The target was a DUF2867 domain-containing protein from Actinomycetes. Its site comprised a short helix, the following loop and neighbouring strands.

Target sequence: MTDPVARPRVADRVRHIPVPPAAHALSTLPRIDYENAVLAEPDPAPDRTALRWARAVLEDADAETRQALTQGWTSLGLALAPAGSDGHVLGWRVRGSTPDAVLLAADATRGLRGELLFQRAQGTLLLACFIRLDDDAARALWAQVESHHPQVMHRLLEQAVSRAT

The starting binder was a 120-residue nanobody, numbered sequentially here: QVKLQQSGGGLVQPGGSLRLSCAASESISGPYAMGWYRQAPGNQRELVATISSSGFLMYADSVKGRFTISRDNAKNTVYLQMNNLEPGDTAVYYCNLRIVVSYSQRKEYWGQGTQVTVSS

Predicted starting complex, target first:
């Protein structure tokens, strides 16, 4: 048994993965032009529903992070509800929810549509993002953020796991 | 090639109920989602409800609490129970099946569509 005090850092327990097929099947987008997934293995893993995890990742982030996220999403043309809106998580509409999975969606204002999926299983938490790009303007806009998007997702999940452990 | 056979639909008064069925011609192995989309004239097709192979349920906000999707795996069939129907529910309802066949690849199948009309 390794020394419990010397547990791996949170960064070592959060990793990029290909989107699992079961998660991919949950997207309602008719075509997925970009997808990304990050998997966390919290230790210990709190007994939280997927919706509670989604709120922990997005709404319990500090104010500067929440502002940067919502400004970034709005700049991409995602239509978000005001913070705190019923049936939403940080402005994303809840499309479907079970204890084990929640799908969040935001409509396009400029040809870019997005979904965020939070899924728990066996002590793990998955965060996946699905993006549809309807025209050249949306593709150009997404191209400006695409290379950094995986690091943003990784950091969000890492910080949420750190807060929970 | 999977085929989807829809049944149900028709004309009802506001506040009425209908049940739609959609049978797949064969059992589906692997991850999938199956359910219903609808389209009114002049509008884009919109999600109504789906159920995944793992039992994940999705509903449009406009139908939550009124519609219930369910699945009978022995019959490869999904059902949509529609209660408290409103004129805004008037549309052609399409059964949809999406099967994940590899990483970023899905096959998608559609039923023939059935008209639901809610009229006073």
């Amino acid at each position: 048994m390794t020394d419990p005090v010397a547990r791996p850092r949170v960064a070592d327990r959060v990793r990029h993965i290909p989107v699992p097929p079961a998660a991919h099947a949950l997207s309602t987008l008719p075509r997925i032009d970009y997808e990304n997934a990050v998997l966390a293995e919290p230790d210990p893993a709190p007994d939280r529903t997927a919706l509670r995890w989604a709120r922990a990742v997005l709404e319990d982030a500090d104010a500067e992070t929440r502002q940067a996220l919502t400004q970034g999403w709005t700049s991409l043309g995602l239509a978000l509800a005001p913070a705190g809106s019923d049936g939403h998580v940080l402005g994303w509409r809840v499309r479907g929810s079970t204890p084990d999975a929640v799908l969040l969606a935001a409509d396009a204002t400029r040809g870019l549509r997005g979904e965020l999926l939070f899924q728990r299983a066996q002590g793990t938490l998955l965060l996946a993002c699905f993006i549809r790009l309807d025209d050249d303007a949306a593709r150009a806009l997404w191209a400006q953020v695409e290379s950094h998007h995986p690091q943003v997702m990784h950091r969000l999940l890492e910080q949420a796991v750190s807060r929970a452990t | 090639q999977v085929k989807l056979q829809q049944s149900g639909g028709g004309l009802v008064q506001p506040g009425g109920s209908l049940r739609l069925s959609c049978a797949a011609s064969e059992s589906i192995s692997g991850p999938y989602a199956m359910g219903w989309y609808r389209q009114a004239p002049g509008n884009q097709r919109e999600l109504v409800a789906t159920i995944s192979s793992s039992g994940f349920l999705m509903y449009a906000d406009s139908v939550k609490g009124r519609f219930t999707i369910s699945r009978d795996n022995a019959k490869n069939t999904v059902y949509l129970q529609m209660n408290n129907l409103e004129p805004g529910d008037t549309a052609v309802y399409y059964c949809n099946l999406r099967i994940v066949v590899s990483y970023s690849q899905r096959k998608e199948y559609w039923g023939q569509g059935t008209q639901v009309t809610v009229s006073s």

All structures and outcomes below were computed from models of the interface, not measured.

## Step 1: Binder positions 56 and 58

Phe56 to Ile and Met58 to Gln altered CDR2. Phe56 had covered target Leu26 and a strand patch between Gly96 and Leu103; Met58 had touched target Thr28 and Gly96. Predicted affinity diminished sharply versus the start. No reliable pose emerged, possibly because too much nonpolar contact was removed.

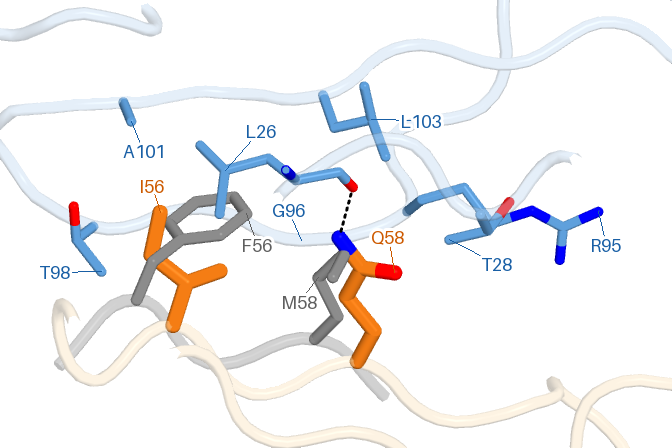
Phe56 to Ile and Met58 to Gln (old side chains gray, new orange) near target Leu26, Thr28 and Leu103 (blue). Each close-up shows one of several predicted models, with close polar atoms joined by dashes; the description keeps to bonds found in a majority of the models.

## Step 2: Binder position 33

Ala33 to Met lengthened a CDR1 residue that had grazed target Ala25. Per the model, this probably enhanced recognition, and the variant became the running best. Met33 reached target Leu26, apparently adding hydrophobic contact beyond alanine's reach.

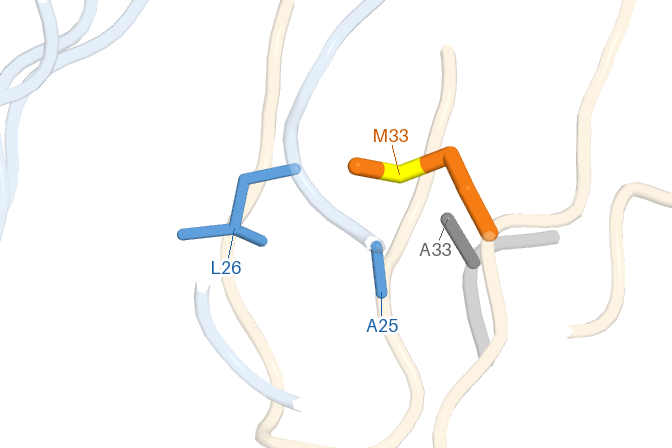
Ala33 to Met beside target Ala25 and Leu26.

## Step 3: Binder positions 31 and 58

Pro31 to Asn accompanied Met58 to Val. The proline had touched target Pro21 and Ala22; the methionine now lay against target Thr28, Arg95 and Leu103. The modelled grip tightened, and both swaps were kept. Asn31 preserved the helix contacts, while Val58 gave up only target Leu103. The contacts did not explain the gain.

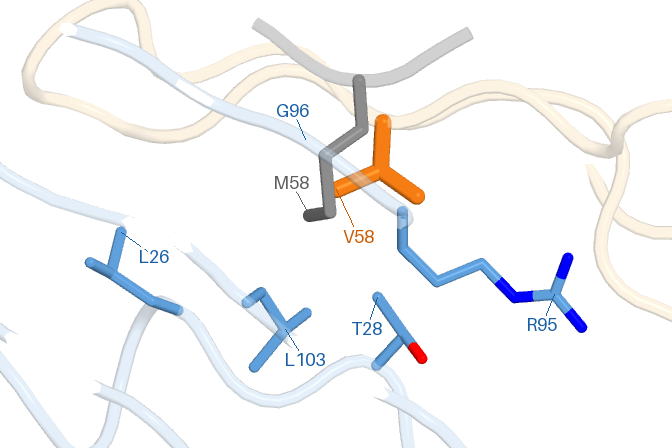
Met58 to Val near target Thr28, Arg95 and Leu103.

## Step 4: Binder positions 102 and 103

Ser102 to Ala and Tyr103 to Pro changed CDR3. Only the tyrosine had made steady contact, with target Pro18, Val19 and Pro21. Predicted association seemed to improve, and both swaps were carried forward. Neither new residue engaged the target, but binder Arg106 regained a hydrogen bond to the backbone of target Ser27. The loop may have adopted a more suitable shape.

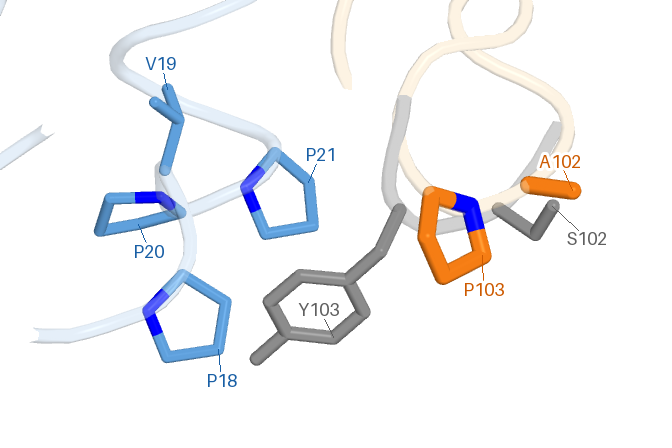
Ser102 to Ala and Tyr103 to Pro near target Pro18 through Pro21.

## Step 5: Binder positions 57 and 105

Leu57 to Ile came with Gln105 to Lys. The leucine had brushed target Arg95 and Gly96, the glutamine target His24. Computed binding was indistinguishable from the running best, which stood. The contacts remained marginal, probably explaining the tolerance.

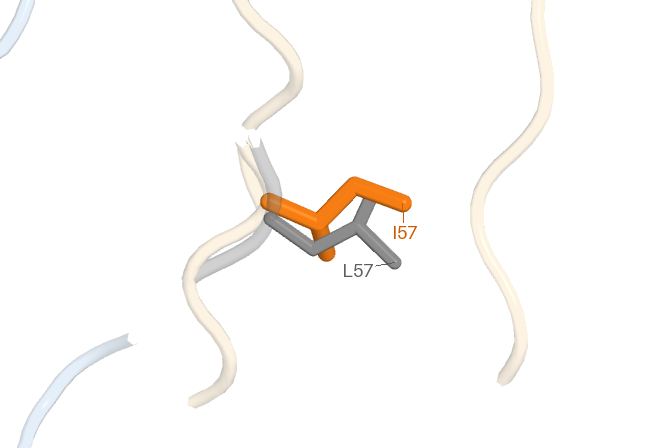
Leu57 to Ile, with no target residue close enough to draw.

## Step 6: Binder positions 31 and 58

Asn31 to Ile and Val58 to His replaced residues lying against target Pro21 and Ala22, and Thr28 and Arg95, respectively. The pair appeared to strongly disfavor modelled binding and was dropped. Both kept their partners, but binder Arg106 lost target Ile32. Histidine may have fitted poorly beside the arginine, though neither swap was isolated.

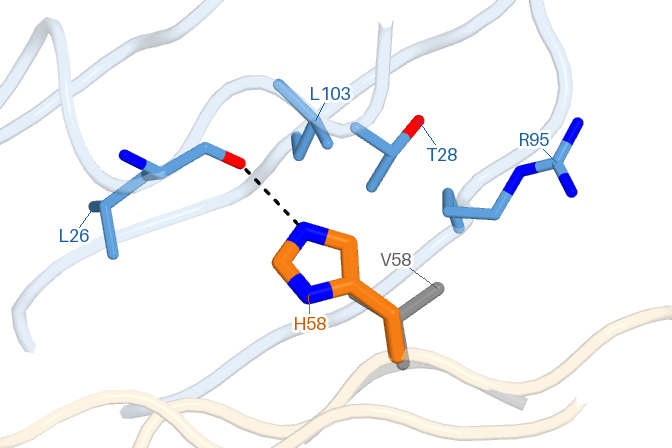
Val58 to His near target Thr28 and Arg95.

## Step 7: Binder positions 31 and 104

Asn31 to Arg, against target Pro21 and Ala22, joined Ser104 to Ala, whose serine had hydrogen-bonded to target Glu35. Predicted affinity fell far below the running best. Arg31 kept the helix contacts, but alanine had no hydroxyl for the glutamate. The lost bond, arginine's bulk or both could have been responsible.

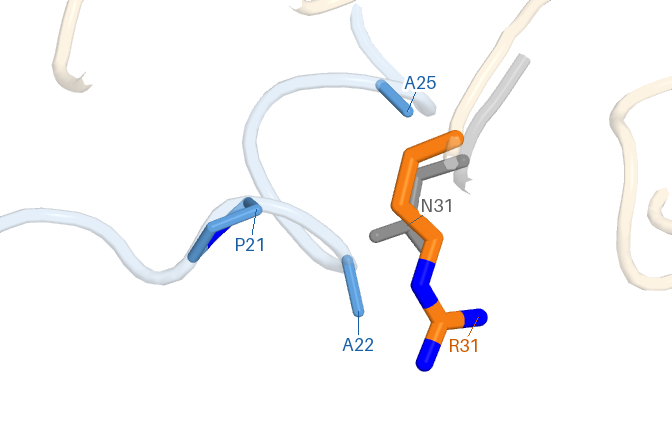
Asn31 to Arg near target Pro21, Ala22 and Ala25.

## Step 8: Binder position 56

Phe56 to Val shrank the residue covering target Leu26 and the strand patch. Per the model, recognition probably stayed intact, and the running best was unchanged. Valine retained target Leu26, Gly96 and Thr98, suggesting that this nonpolar contact sufficed without a ring.

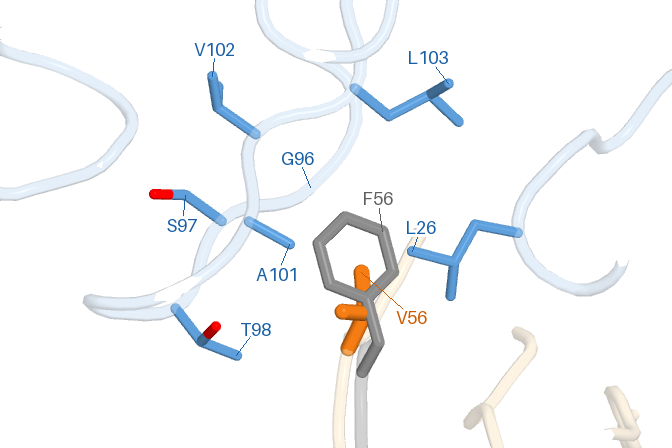
Phe56 to Val near target Leu26, Gly96, Thr98 and Leu103.

## Step 9: Binder position 59

Tyr59 to Glu replaced a residue that had skimmed target Arg95. The predicted grip neither tightened nor loosened, and the swap was not kept. Glutamate also only grazed the arginine, so their opposite charges apparently added little.

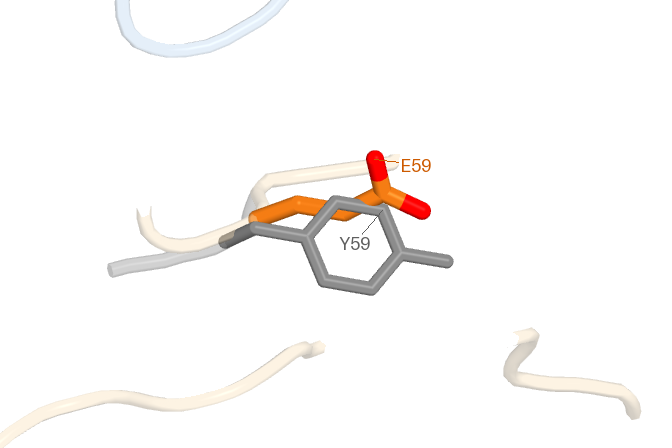
Tyr59 to Glu, with no target residue near enough to show.

## Step 10: Binder positions 52 and 54

Ser52 to Gln and Ser54 to Trp enlarged two residues in faint contact with target Leu26. Modelled association seemed to deteriorate severely. The binder could not be placed reliably, perhaps because the larger side chains crowded the helix.

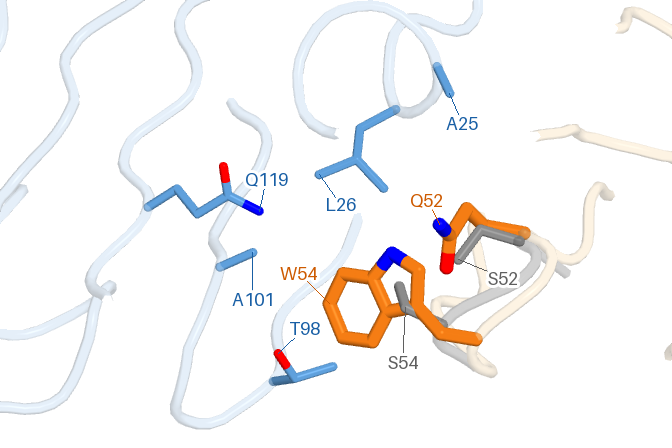
Ser52 to Gln and Ser54 to Trp near target Ala25, Leu26 and Thr98.

## Step 11: Binder positions 31 and 107

Asn31 to Pro, against target Pro21 and Ala22, came with Lys107 to Glu, where lysine had lacked steady contact. Predicted binding matched the running best, which was retained. Proline kept the helix contacts, and glutamate stayed unengaged. This hinted that Val58 had supplied the gain in step 3.

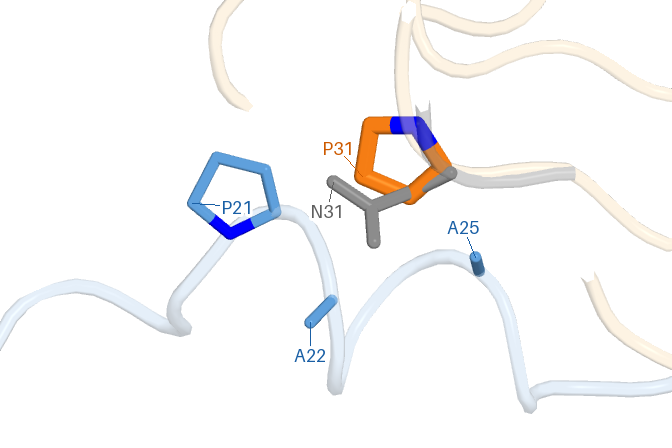
Asn31 to Pro near target Pro21, Ala22 and Ala25.

## Step 12: Binder positions 56 and 104

Phe56 to Trp enlarged the ring on the target's strand patch, and Ser104 to Arg replaced the hydrogen-bond partner of target Glu35. Together they appeared to strongly disfavor predicted binding. Trp56 kept most contacts. Arg104 touched target Ile32, Tyr34 and Glu35, but bonded instead to the backbone of target Asp33. Binder Arg106 lost its bond to target Ser27, suggesting that added bulk disturbed the fit.

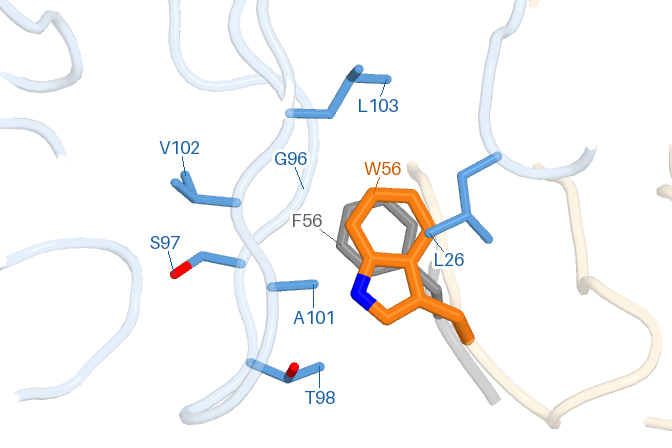
Phe56 to Trp near target Leu26, Gly96 and Leu103.

## Step 13: Binder positions 31 and 52

Asn31 to Ile, against target Pro21 and Ala22, accompanied Ser52 to Trp, at the edge of target Leu26. Computed affinity diminished greatly versus the running best. No dependable pose resulted. Crowding at position 52 was plausible, although Ile31 had also featured in an earlier loss.

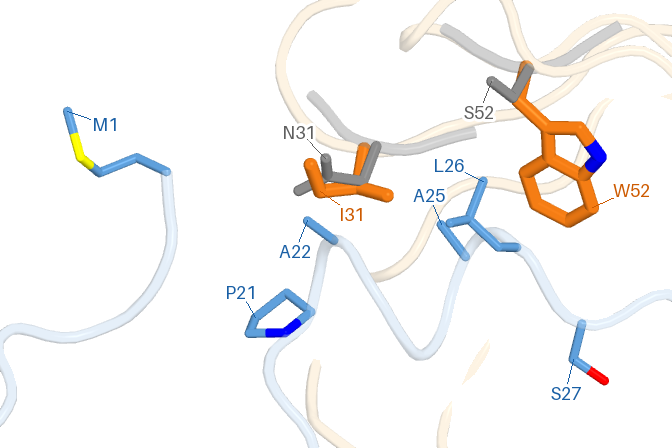
Asn31 to Ile and Ser52 to Trp near target Pro21, Ala22 and Leu26.

## Step 14: Binder positions 56 and 98

Phe56 to Tyr, on the target's strand patch, joined Arg98 to Val. The arginine had hydrogen-bonded to the backbone of target Thr28 and rested on target Pro30. Per the model, recognition was probably severely impaired. The pose was uncertain, but valine's side chain could not have supplied that bond.

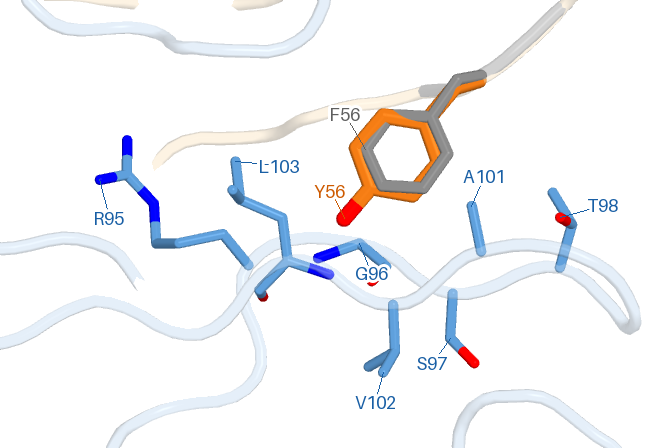
Phe56 to Tyr, laid onto the earlier design's pose, near target Gly96 and Leu103.

## Step 15: Binder positions 56 and 100

Phe56 to Tyr, on the same patch, now came with Val100 to Ile, against target Pro21, His24 and Ala25. The predicted grip loosened greatly. Ile100 kept its partners, and Tyr56 hydrogen-bonded to the backbone of target Gly96 and Leu103. New contacts appeared elsewhere, but binder Met33 and Arg98 lost theirs, suggesting an unfavorable shift of the whole binder.

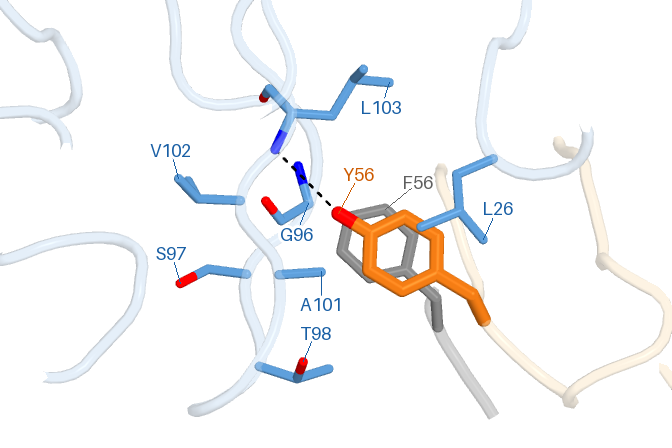
Phe56 to Tyr near target Leu26, Gly96 and Leu103.

## Step 16: Binder positions 31 and 33

Asn31 to Pro and Met33 to Ala reverted the residues touching target Pro21 and Ala22, and Leu26, respectively. Predicted association seemed to deteriorate. Proline kept its contacts, but alanine merely brushed target Ala25. Since step 11 had tolerated proline, losing methionine was the likelier cause.

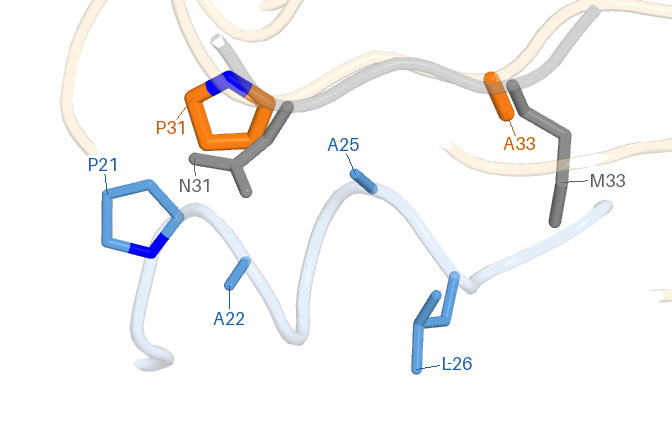
Asn31 to Pro and Met33 to Ala near target Pro21, Ala22, Ala25 and Leu26.

## Step 17: Binder positions 31 and 98

Asn31 to Leu, against the target helix, accompanied Arg98 to Pro, where arginine had held target Thr28 and Pro30. Computed binding was far inferior to the running best. No trustworthy pose emerged; proline may have both removed those contacts and distorted CDR3, though leucine's share was unknown.

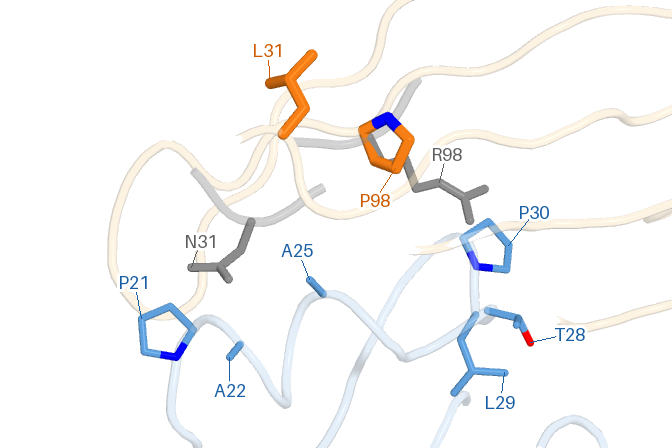
Asn31 to Leu and Arg98 to Pro, laid onto the earlier design's pose, near target Pro21, Thr28 and Pro30.

## Step 18: Binder positions 56 and 58

Phe56 to His, on the target's strand patch, joined Val58 to Asp, against target Thr28 and Arg95. The pair appeared to strongly disfavor modelled binding. The binder found no clear placement, plausibly because burying polar groups here was costly despite the nearby arginine.

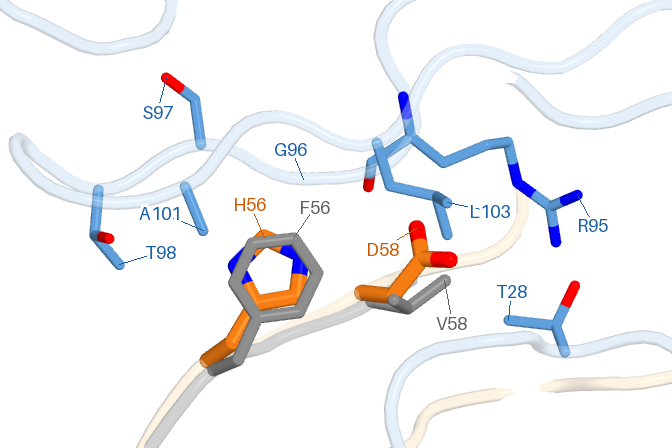
Phe56 to His and Val58 to Asp, laid onto the earlier design's pose, near target Thr28, Arg95 and Leu103.

## The resulting design

The overall best was the design from step 4, predicted to bind far better than the start. It carried Pro31 to Asn, Ala33 to Met, Met58 to Val, Ser102 to Ala and Tyr103 to Pro.

Final sequence: QVKLQQSGGGLVQPGGSLRLSCAASESISGNYMMGWYRQAPGNQRELVATISSSGFLVYADSVKGRFTISRDNAKNTVYLQMNNLEPGDTAVYYCNLRIVVAPSQRKEYWGQGTQVTVSS

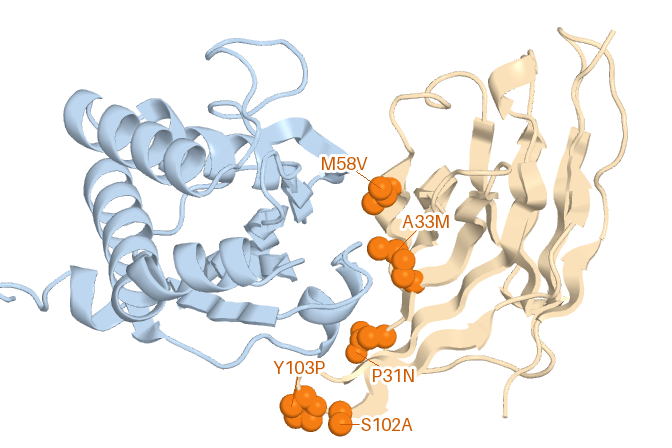
The final complex, with the target pale blue, the binder pale orange and side chains differing from the start as orange spheres.

The predictions favored a nonpolar centre on the binder: Met33 on target Leu26, phenylalanine or valine at 56 on the strand patch, and compact Val58 against target Thr28 and Arg95. Binder Val100 and either asparagine or proline at 31 lined the target helix.

Around this centre, the favored design kept polar anchors. Binder Arg98 and Arg106 bonded to the target's loop backbone, binder Ser104 to target Glu35, and binder Asp61, never varied, formed a salt bridge with target Arg93. Alanine and proline at binder positions 102 and 103 helped as a pair, while 57, 59, 105 and 107 tolerated the swaps tried.

The predictions disfavored variants with bulk at binder positions 52 and 54, polar or larger rings at 56, polar residues at 58, isoleucine, leucine or arginine at 31, or replacements for Arg98 or Ser104. All those warnings came from paired swaps, so the blame on any single position remained an inference.